# Point mutants of a minibinder against a probable L-asparaginase

Target, the probable L-asparaginase (ansA) of Deinococcus radiodurans: MPASLPRLALIHTGGTIASRPSPDGRGLTPQTPPALPGLEGVQVSEHQPFNLPSPHVTPAHMQQLAHLIEQLAGGHDAVVVTHGTDTLEETAFFLHLCLPAGLPVVLTGSMRHAEEVSWDGPGNLLDAAQVALCPQTAGRGPLVVFGGDIFDARTVTKVHTSAVDAFGGYPGPIGRIDRTAAGPQVHYFARPEPRPTFRPVTLERRVEILYAYAGWQGEGYAGALERADGLVIAALGTGNLPPELLPLIAATDKPVVLATRTHAGPILPVYGYAGGGATLVEAGAIPASFLNAHKARLLLLVLLNLGASREDIRRVFTQGVF

Starting design, an 80-residue minibinder: SKVTITFKVDSPEEARKILWEIIFLAGRYDEEVDYQIRNGKVVFWIRVNDPEEAERIAEEIKKLAEELGLEVTVEVREKE

A model of the two together, with the target as the first chain:
Amino acid sequence: MPASLPRLALIHTGGTIASRPSPDGRGLTPQTPPALPGLEGVQVSEHQPFNLPSPHVTPAHMQQLAHLIEQLAGGHDAVVVTHGTDTLEETAFFLHLCLPAGLPVVLTGSMRHAEEVSWDGPGNLLDAAQVALCPQTAGRGPLVVFGGDIFDARTVTKVHTSAVDAFGGYPGPIGRIDRTAAGPQVHYFARPEPRPTFRPVTLERRVEILYAYAGWQGEGYAGALERADGLVIAALGTGNLPPELLPLIAATDKPVVLATRTHAGPILPVYGYAGGGATLVEAGAIPASFLNAHKARLLLLVLLNLGASREDIRRVFTQGVF
Amino acid sequence: SKVTITFKVDSPEEARKILWEIIFLAGRYDEEVDYQIRNGKVVFWIRVNDPEEAERIAEEIKKLAEELGLEVTVEVREKE
């Protein structure tokens, strides 16, 4: 069939990229979304399911976004989502879990607003669109594009509060886009990785996060466990906790997932002292692999809403089936 | 993807009996899996790069369905 023009769905959700200083001096407030710089030969449709600063985005909003993207899939070749940067990585990971990999979906935002010198909104938006339409992007699932770097949704995280170069993560980007006189060039450093699509109907289950610190004796654990269907603990180092947590973890059938408060690296349950990661895993704790606490929370939330048993949850995390 | 395995389960309730085993089966072979509800039934897709592997996977699915008391027809189709 003769090729029609590529169709790109541009979905705005808010953030600094869609904000400006308020006239009354009280800070940044949501405004009209930025215009996509002109792309020759591309049909663009625009959508705005919500307009929120990213701290106001919830998993229910992420599911709403996933449903919209799936509705658009039949009529579009690619999707770009603009999103505030504080929770962008969580939305990206949720979409990674809950959308099939076939349709390119690229999320981006900005660290600067339109009134700042050298603001990064237009460059990030154009890069995201060009990555989304690149043939090599097909089959990779949702990606984050920021500052010319292309990131995997599982590992990307905001690593600086204010730098324009705010996104990173371990092990780092999976590709780049560079502009040349001959046009954009997209390079990937990794092959696509197949994974299941998870399809929870509701998100009614509850997952809470606890944060370990020096001298923590388990304050808040019992209350969190009572309220929640599962817990994530941002543990110390490779997955270690104070000794008081060991009998508490052993006493519950609810899933307790160990992530680390460390910036990078997997849970490695190698320490055998009371509360060491080996003892916690033997007592039933589930290592989060390389997921940080808030991504581990999203995965656990999705699995609980699918009715996964504790053993199924353990297998997903430890075998990396995500 | 060169080959797609598809099969249907009569209802979402029946599909829950097999869902996690299909997910882990596809994971052992490093293959993509998805599913959707269509006309009250649940349709599963596994996209497989190697046709010989697809036949092995299809046989494992048939055996698993029999073990769970599910009657499924497994189709293997070249190209998506």

The site has two neighbouring parts. In one, binder helix 1 lies on a largely nonpolar patch: Trp20 contacts target Phe198, Leu303, Leu306, Ala308 and Asp312, Ile23 rests on target Pro196 and Phe198, and Phe24 meets target Asp312, Arg315 and Val316. Binder Arg28 sits near the like charge of target Arg315.

In the other, binder strand 2 runs along a target loop. Val33 covers target Pro196 and shares a backbone hydrogen bond with target Thr197, while binder Asp34, Tyr35 and Gln36 gather around target Arg199.

All structures and binding effects described here are computed, not measured. Each mutant is compared with its parent, the best design up to that point.

## D30Q

D30Q leaves the modelled interface about as good as before. In the binder loop between helix 1 and strand 2, Asp30 only grazes target Pro194, and glutamine does the same. Elsewhere, binder Glu21 comes near the like charge of target Asp312. The starting design remains the parent.

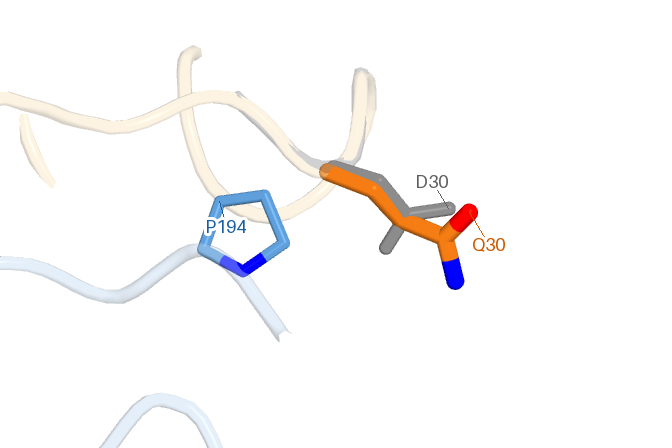
D30Q beside target Pro194, with the old side chain gray, the new one orange and the target blue. Each close-up shows one of several predicted models, with close polar atoms joined by dashes; the text follows the consensus of the predictions, so the two can differ.

## V33E

V33E is predicted to destabilize the complex severely and is dropped. Valine supplies a nonpolar contact with target Pro196 just where the binder backbone bonds to target Thr197. With glutamate, the binder has no reliable placement. A likely reason is the cost of putting a charge against a proline ring, and glutamate also favors strands less than valine does.

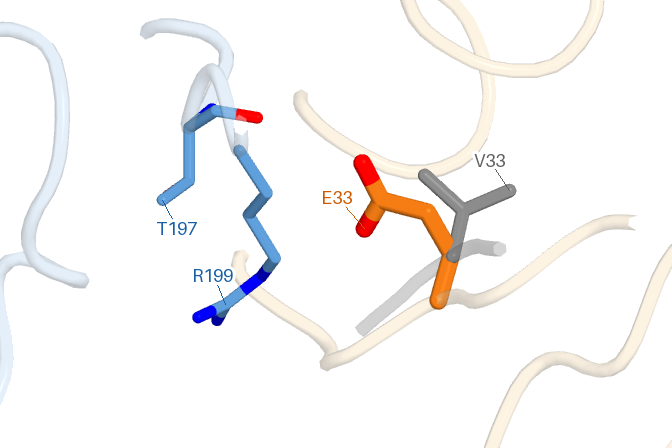
V33E with target Thr197 and Arg199, the old binder superimposed on the new pose.

## D30M

With D30M the modelled interface deteriorates, so the parent stays. Asp30 has only a marginal contact with target Pro194 to lose, yet the mutant's binding position becomes uncertain. A long hydrophobic side chain may suit this loop poorly, though the contacts do not show why.

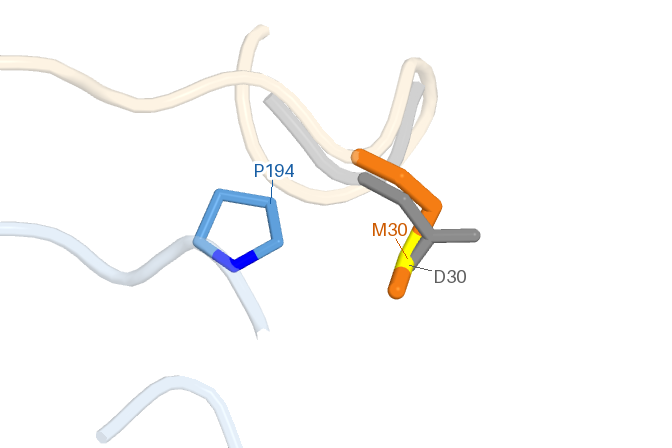
D30M next to target Pro194.

## D30N

D30N is predicted to stabilize the complex. Asparagine settles against target Pro194, which aspartate only brushes. Glutamine and methionine also remove the charge but bring no benefit, so the gain may need a side chain that is short as well as neutral. This mutant becomes the parent.

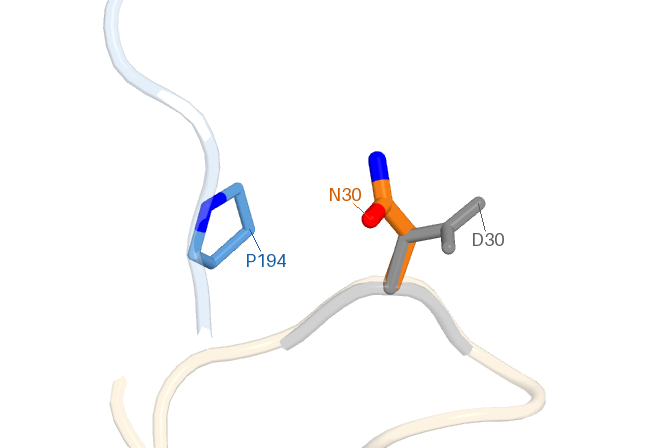
D30N next to target Pro194.

## E32M

The modelled interface deteriorates sharply with E32M, which is not kept. Binder Glu32, on strand 2, lightly touches target Ala101, Pro194 and Arg195, whereas the methionine mutant cannot be placed with confidence. Such light contacts hardly explain so large an effect, although a lost attraction to Arg195 could contribute.

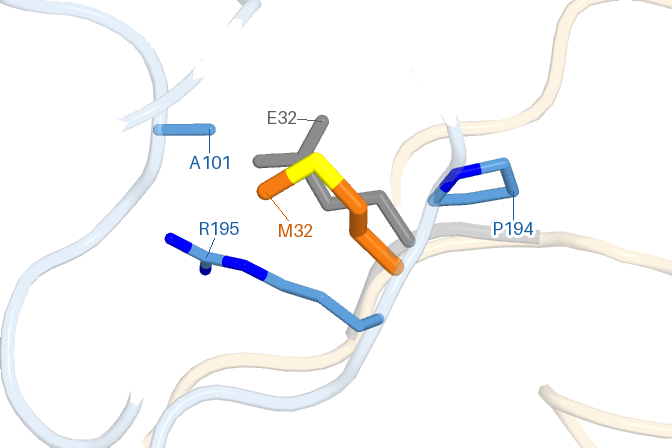
E32M with target Ala101, Pro194 and Arg195.

## D34Q

D34Q is predicted to destabilize the complex greatly. On binder strand 2, Asp34 lies against target Thr197 and forms a salt bridge with target Arg199. Neutral glutamine cannot supply that charge pair, and no dependable binding arrangement emerges. The salt bridge probably helps anchor the strand, and Asp34 stays.

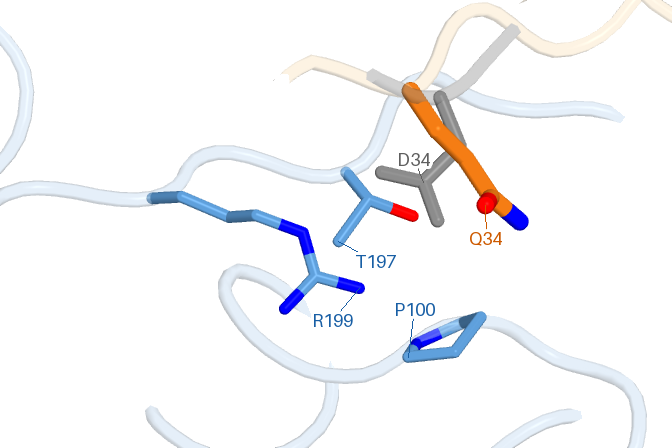
D34Q with target Pro100, Thr197 and Arg199.

## E31A

With E31A the modelled interface improves greatly. In the binder loop, Glu31 skims target Pro194; alanine skims both Pro194 and Arg195, while binder Asn30 loses its close contact with Pro194. These small shifts do not account for the gain. Removing a flexible, charged side chain may help the loop adopt a suitable shape. The parent now carries D30N and E31A.

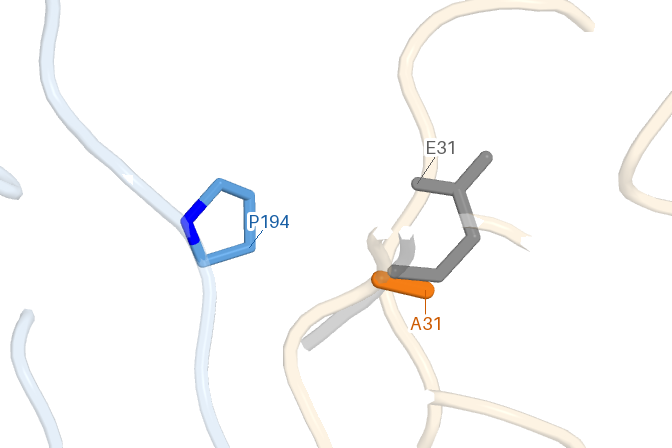
E31A beside target Pro194.

## G27I

G27I is predicted to destabilize the complex and is set aside. Gly27, in binder helix 1, has no persistent target contact, while isoleucine reaches target Pro196 and Val321. Binder Arg16 and Asn30 also gain contacts, with target Gly307 and Pro194 respectively, but binder Ile23 loses target Phe198. The branched side chain may shift the helix enough to outweigh the added packing.

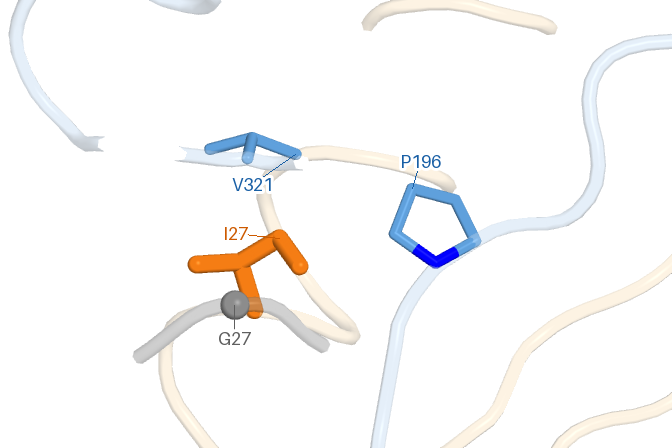
G27I with target Pro196 and Val321.

## G27E

The predicted stability of the complex is essentially unchanged by G27E. Unlike glycine, glutamate contacts target Val321. Binder Arg16 also comes to lie against target Leu306 and Gly307, hydrogen bonding to the Gly307 backbone. The extra contacts yield no net advantage, and the parent is retained.

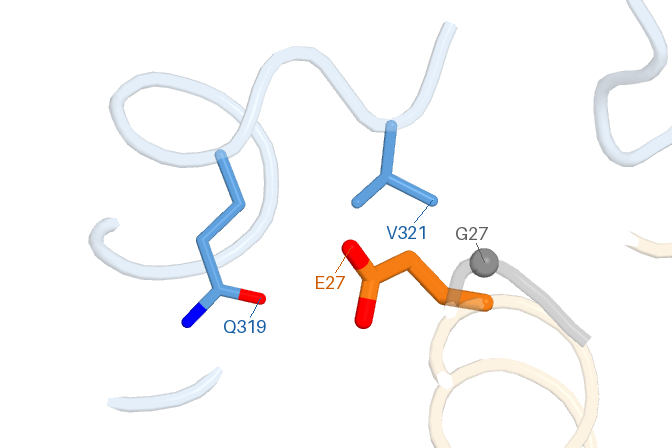
G27E with target Gln319 and Val321.

## F24W

F24W makes the modelled interface deteriorate badly. Tryptophan keeps this helix position's contacts with target Asp312, Arg315 and Val316, adds target Val321 and hydrogen bonds to Asp312. Elsewhere, binder Trp20 reaches target Val316, binder Asn30 regains target Pro194, and the binder Val33 backbone gains a hydrogen bond to target Thr197.

Against these gains, binder Ile23 loses target Phe198, as it does in G27I. The larger ring may disturb the seating of the helix. The parent keeps Phe24.

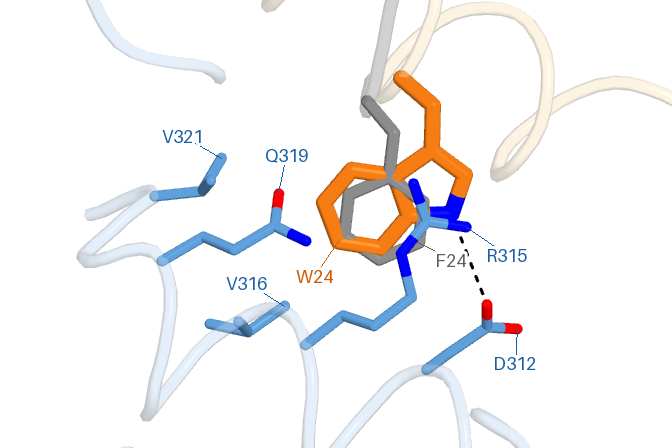
F24W among target Asp312, Arg315, Val316, Gln319 and Val321.

## G27D

G27D is predicted to stabilize the complex slightly. Aspartate adds a contact with target Val321 that glycine lacks, and binder Asn30 returns to target Pro194. Isoleucine and glutamate reach Val321 too, so that contact alone is not the explanation; a short polar side chain may simply fit with less disturbance. G27D joins D30N and E31A in the parent.

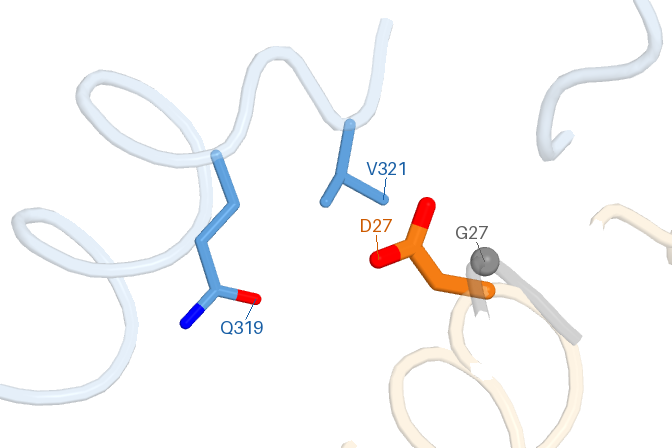
G27D with target Gln319 and Val321.

## F24Y

The modelled interface deteriorates steeply with F24Y. In the current parent, Phe24 lies against target Asp312, Arg315, Val316 and Val321, but with tyrosine the binder's position is unresolved. The only addition is a hydroxyl, which may find neither room nor a hydrogen-bond partner at this site. The mutation is dropped.

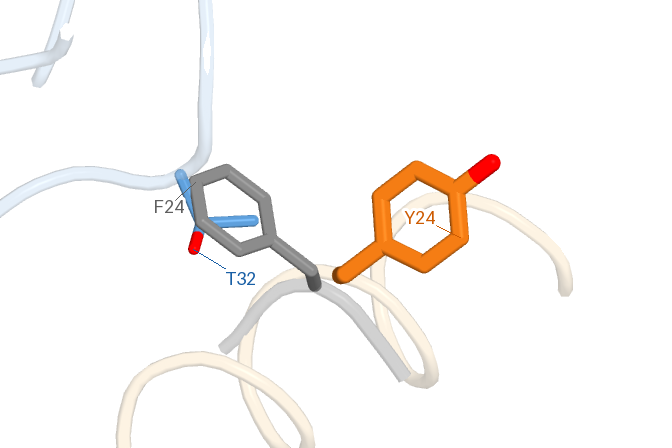
F24Y with target Thr32, the old binder superimposed on the new pose.

## F24L

F24L is predicted to destabilize the complex strongly and is not carried forward. The ring's contacts with target Asp312, Arg315, Val316 and Val321 give way to an unreliable placement. Leucine is hydrophobic but smaller and not flat. Taken with tryptophan and tyrosine, this suggests that the site selects closely for the size, shape and nonpolar edge of phenylalanine.

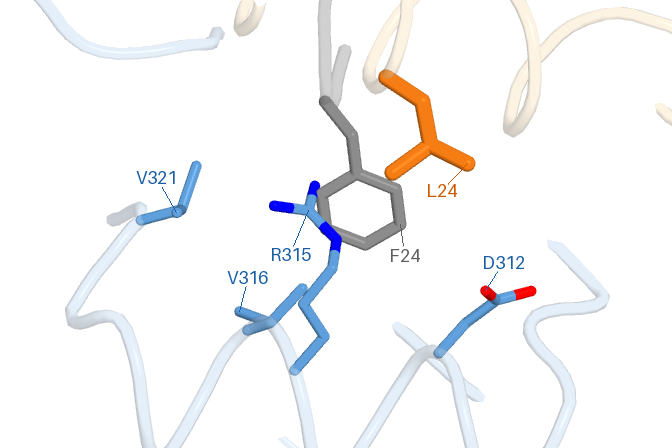
F24L among target Asp312, Arg315, Val316 and Val321.

## R16M

R16M has little net effect on the modelled interface. In binder helix 1, Arg16 just reaches target Leu306, whereas methionine sits firmly against it, and binder Trp20 gains a hydrogen bond to the Leu306 backbone. The nonpolar pairing is chemically reasonable but brings no predicted advantage, so the parent keeps arginine.

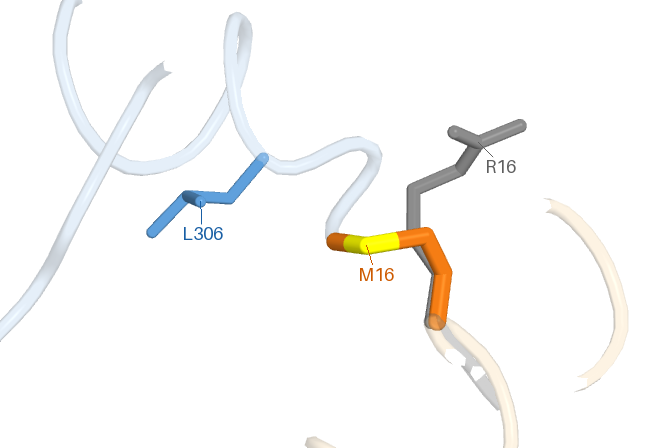
R16M beside target Leu306.

## The design with G27D, D30N and E31A

The best design overall is: SKVTITFKVDSPEEARKILWEIIFLADRYNAEVDYQIRNGKVVFWIRVNDPEEAERIAEEIKKLAEELGLEVTVEVREKE

Its interface is modelled with confidence and improves greatly on that of the starting design. In the order tested, D30N gives a clear predicted gain, E31A a large one and G27D a slight one.

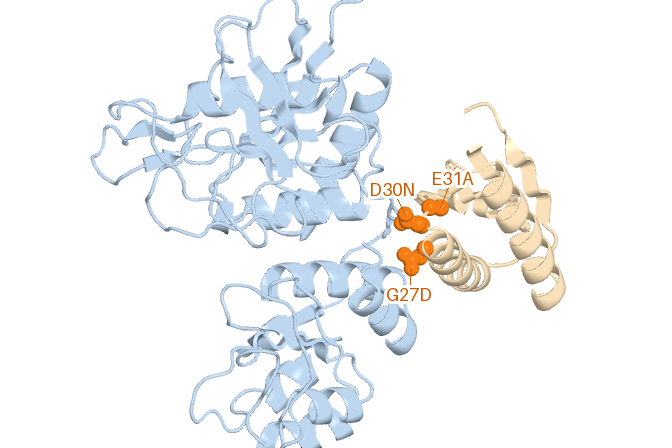
The whole complex, with the target pale blue, the binder pale orange and the side chains from G27D, D30N and E31A as orange spheres.

## What this target wants from a binder

The predictions favor a helix that presents Trp20, Ile23 and Phe24 to the target patch around Phe198, Leu306 and Val316. Binder position 24 strongly prefers phenylalanine to tryptophan, tyrosine or leucine. The case for a large aromatic at 20 and an aliphatic side chain at 23 rests on contacts, since neither is mutated here.

Along the target loop, they favor a binder strand with nonpolar Val33 on target Pro196, acidic Asp34 paired with target Arg199, and Glu32 retained. Hydrogen bonds from binder Val33 to target Thr197 and between binder Tyr35 and target Arg199 appear to align this strand. Glutamate at 33, glutamine at 34 and methionine at 32 each carry a heavy predicted cost.

Between these anchors, the predictions lean toward compact binder side chains: aspartate at 27, asparagine at 30 and alanine at 31. They disfavor hydrophobic bulk such as isoleucine at 27 or methionine at 30. Added contacts alone are a poor guide to predicted stability, especially when binder Ile23 loses target Phe198 in exchange.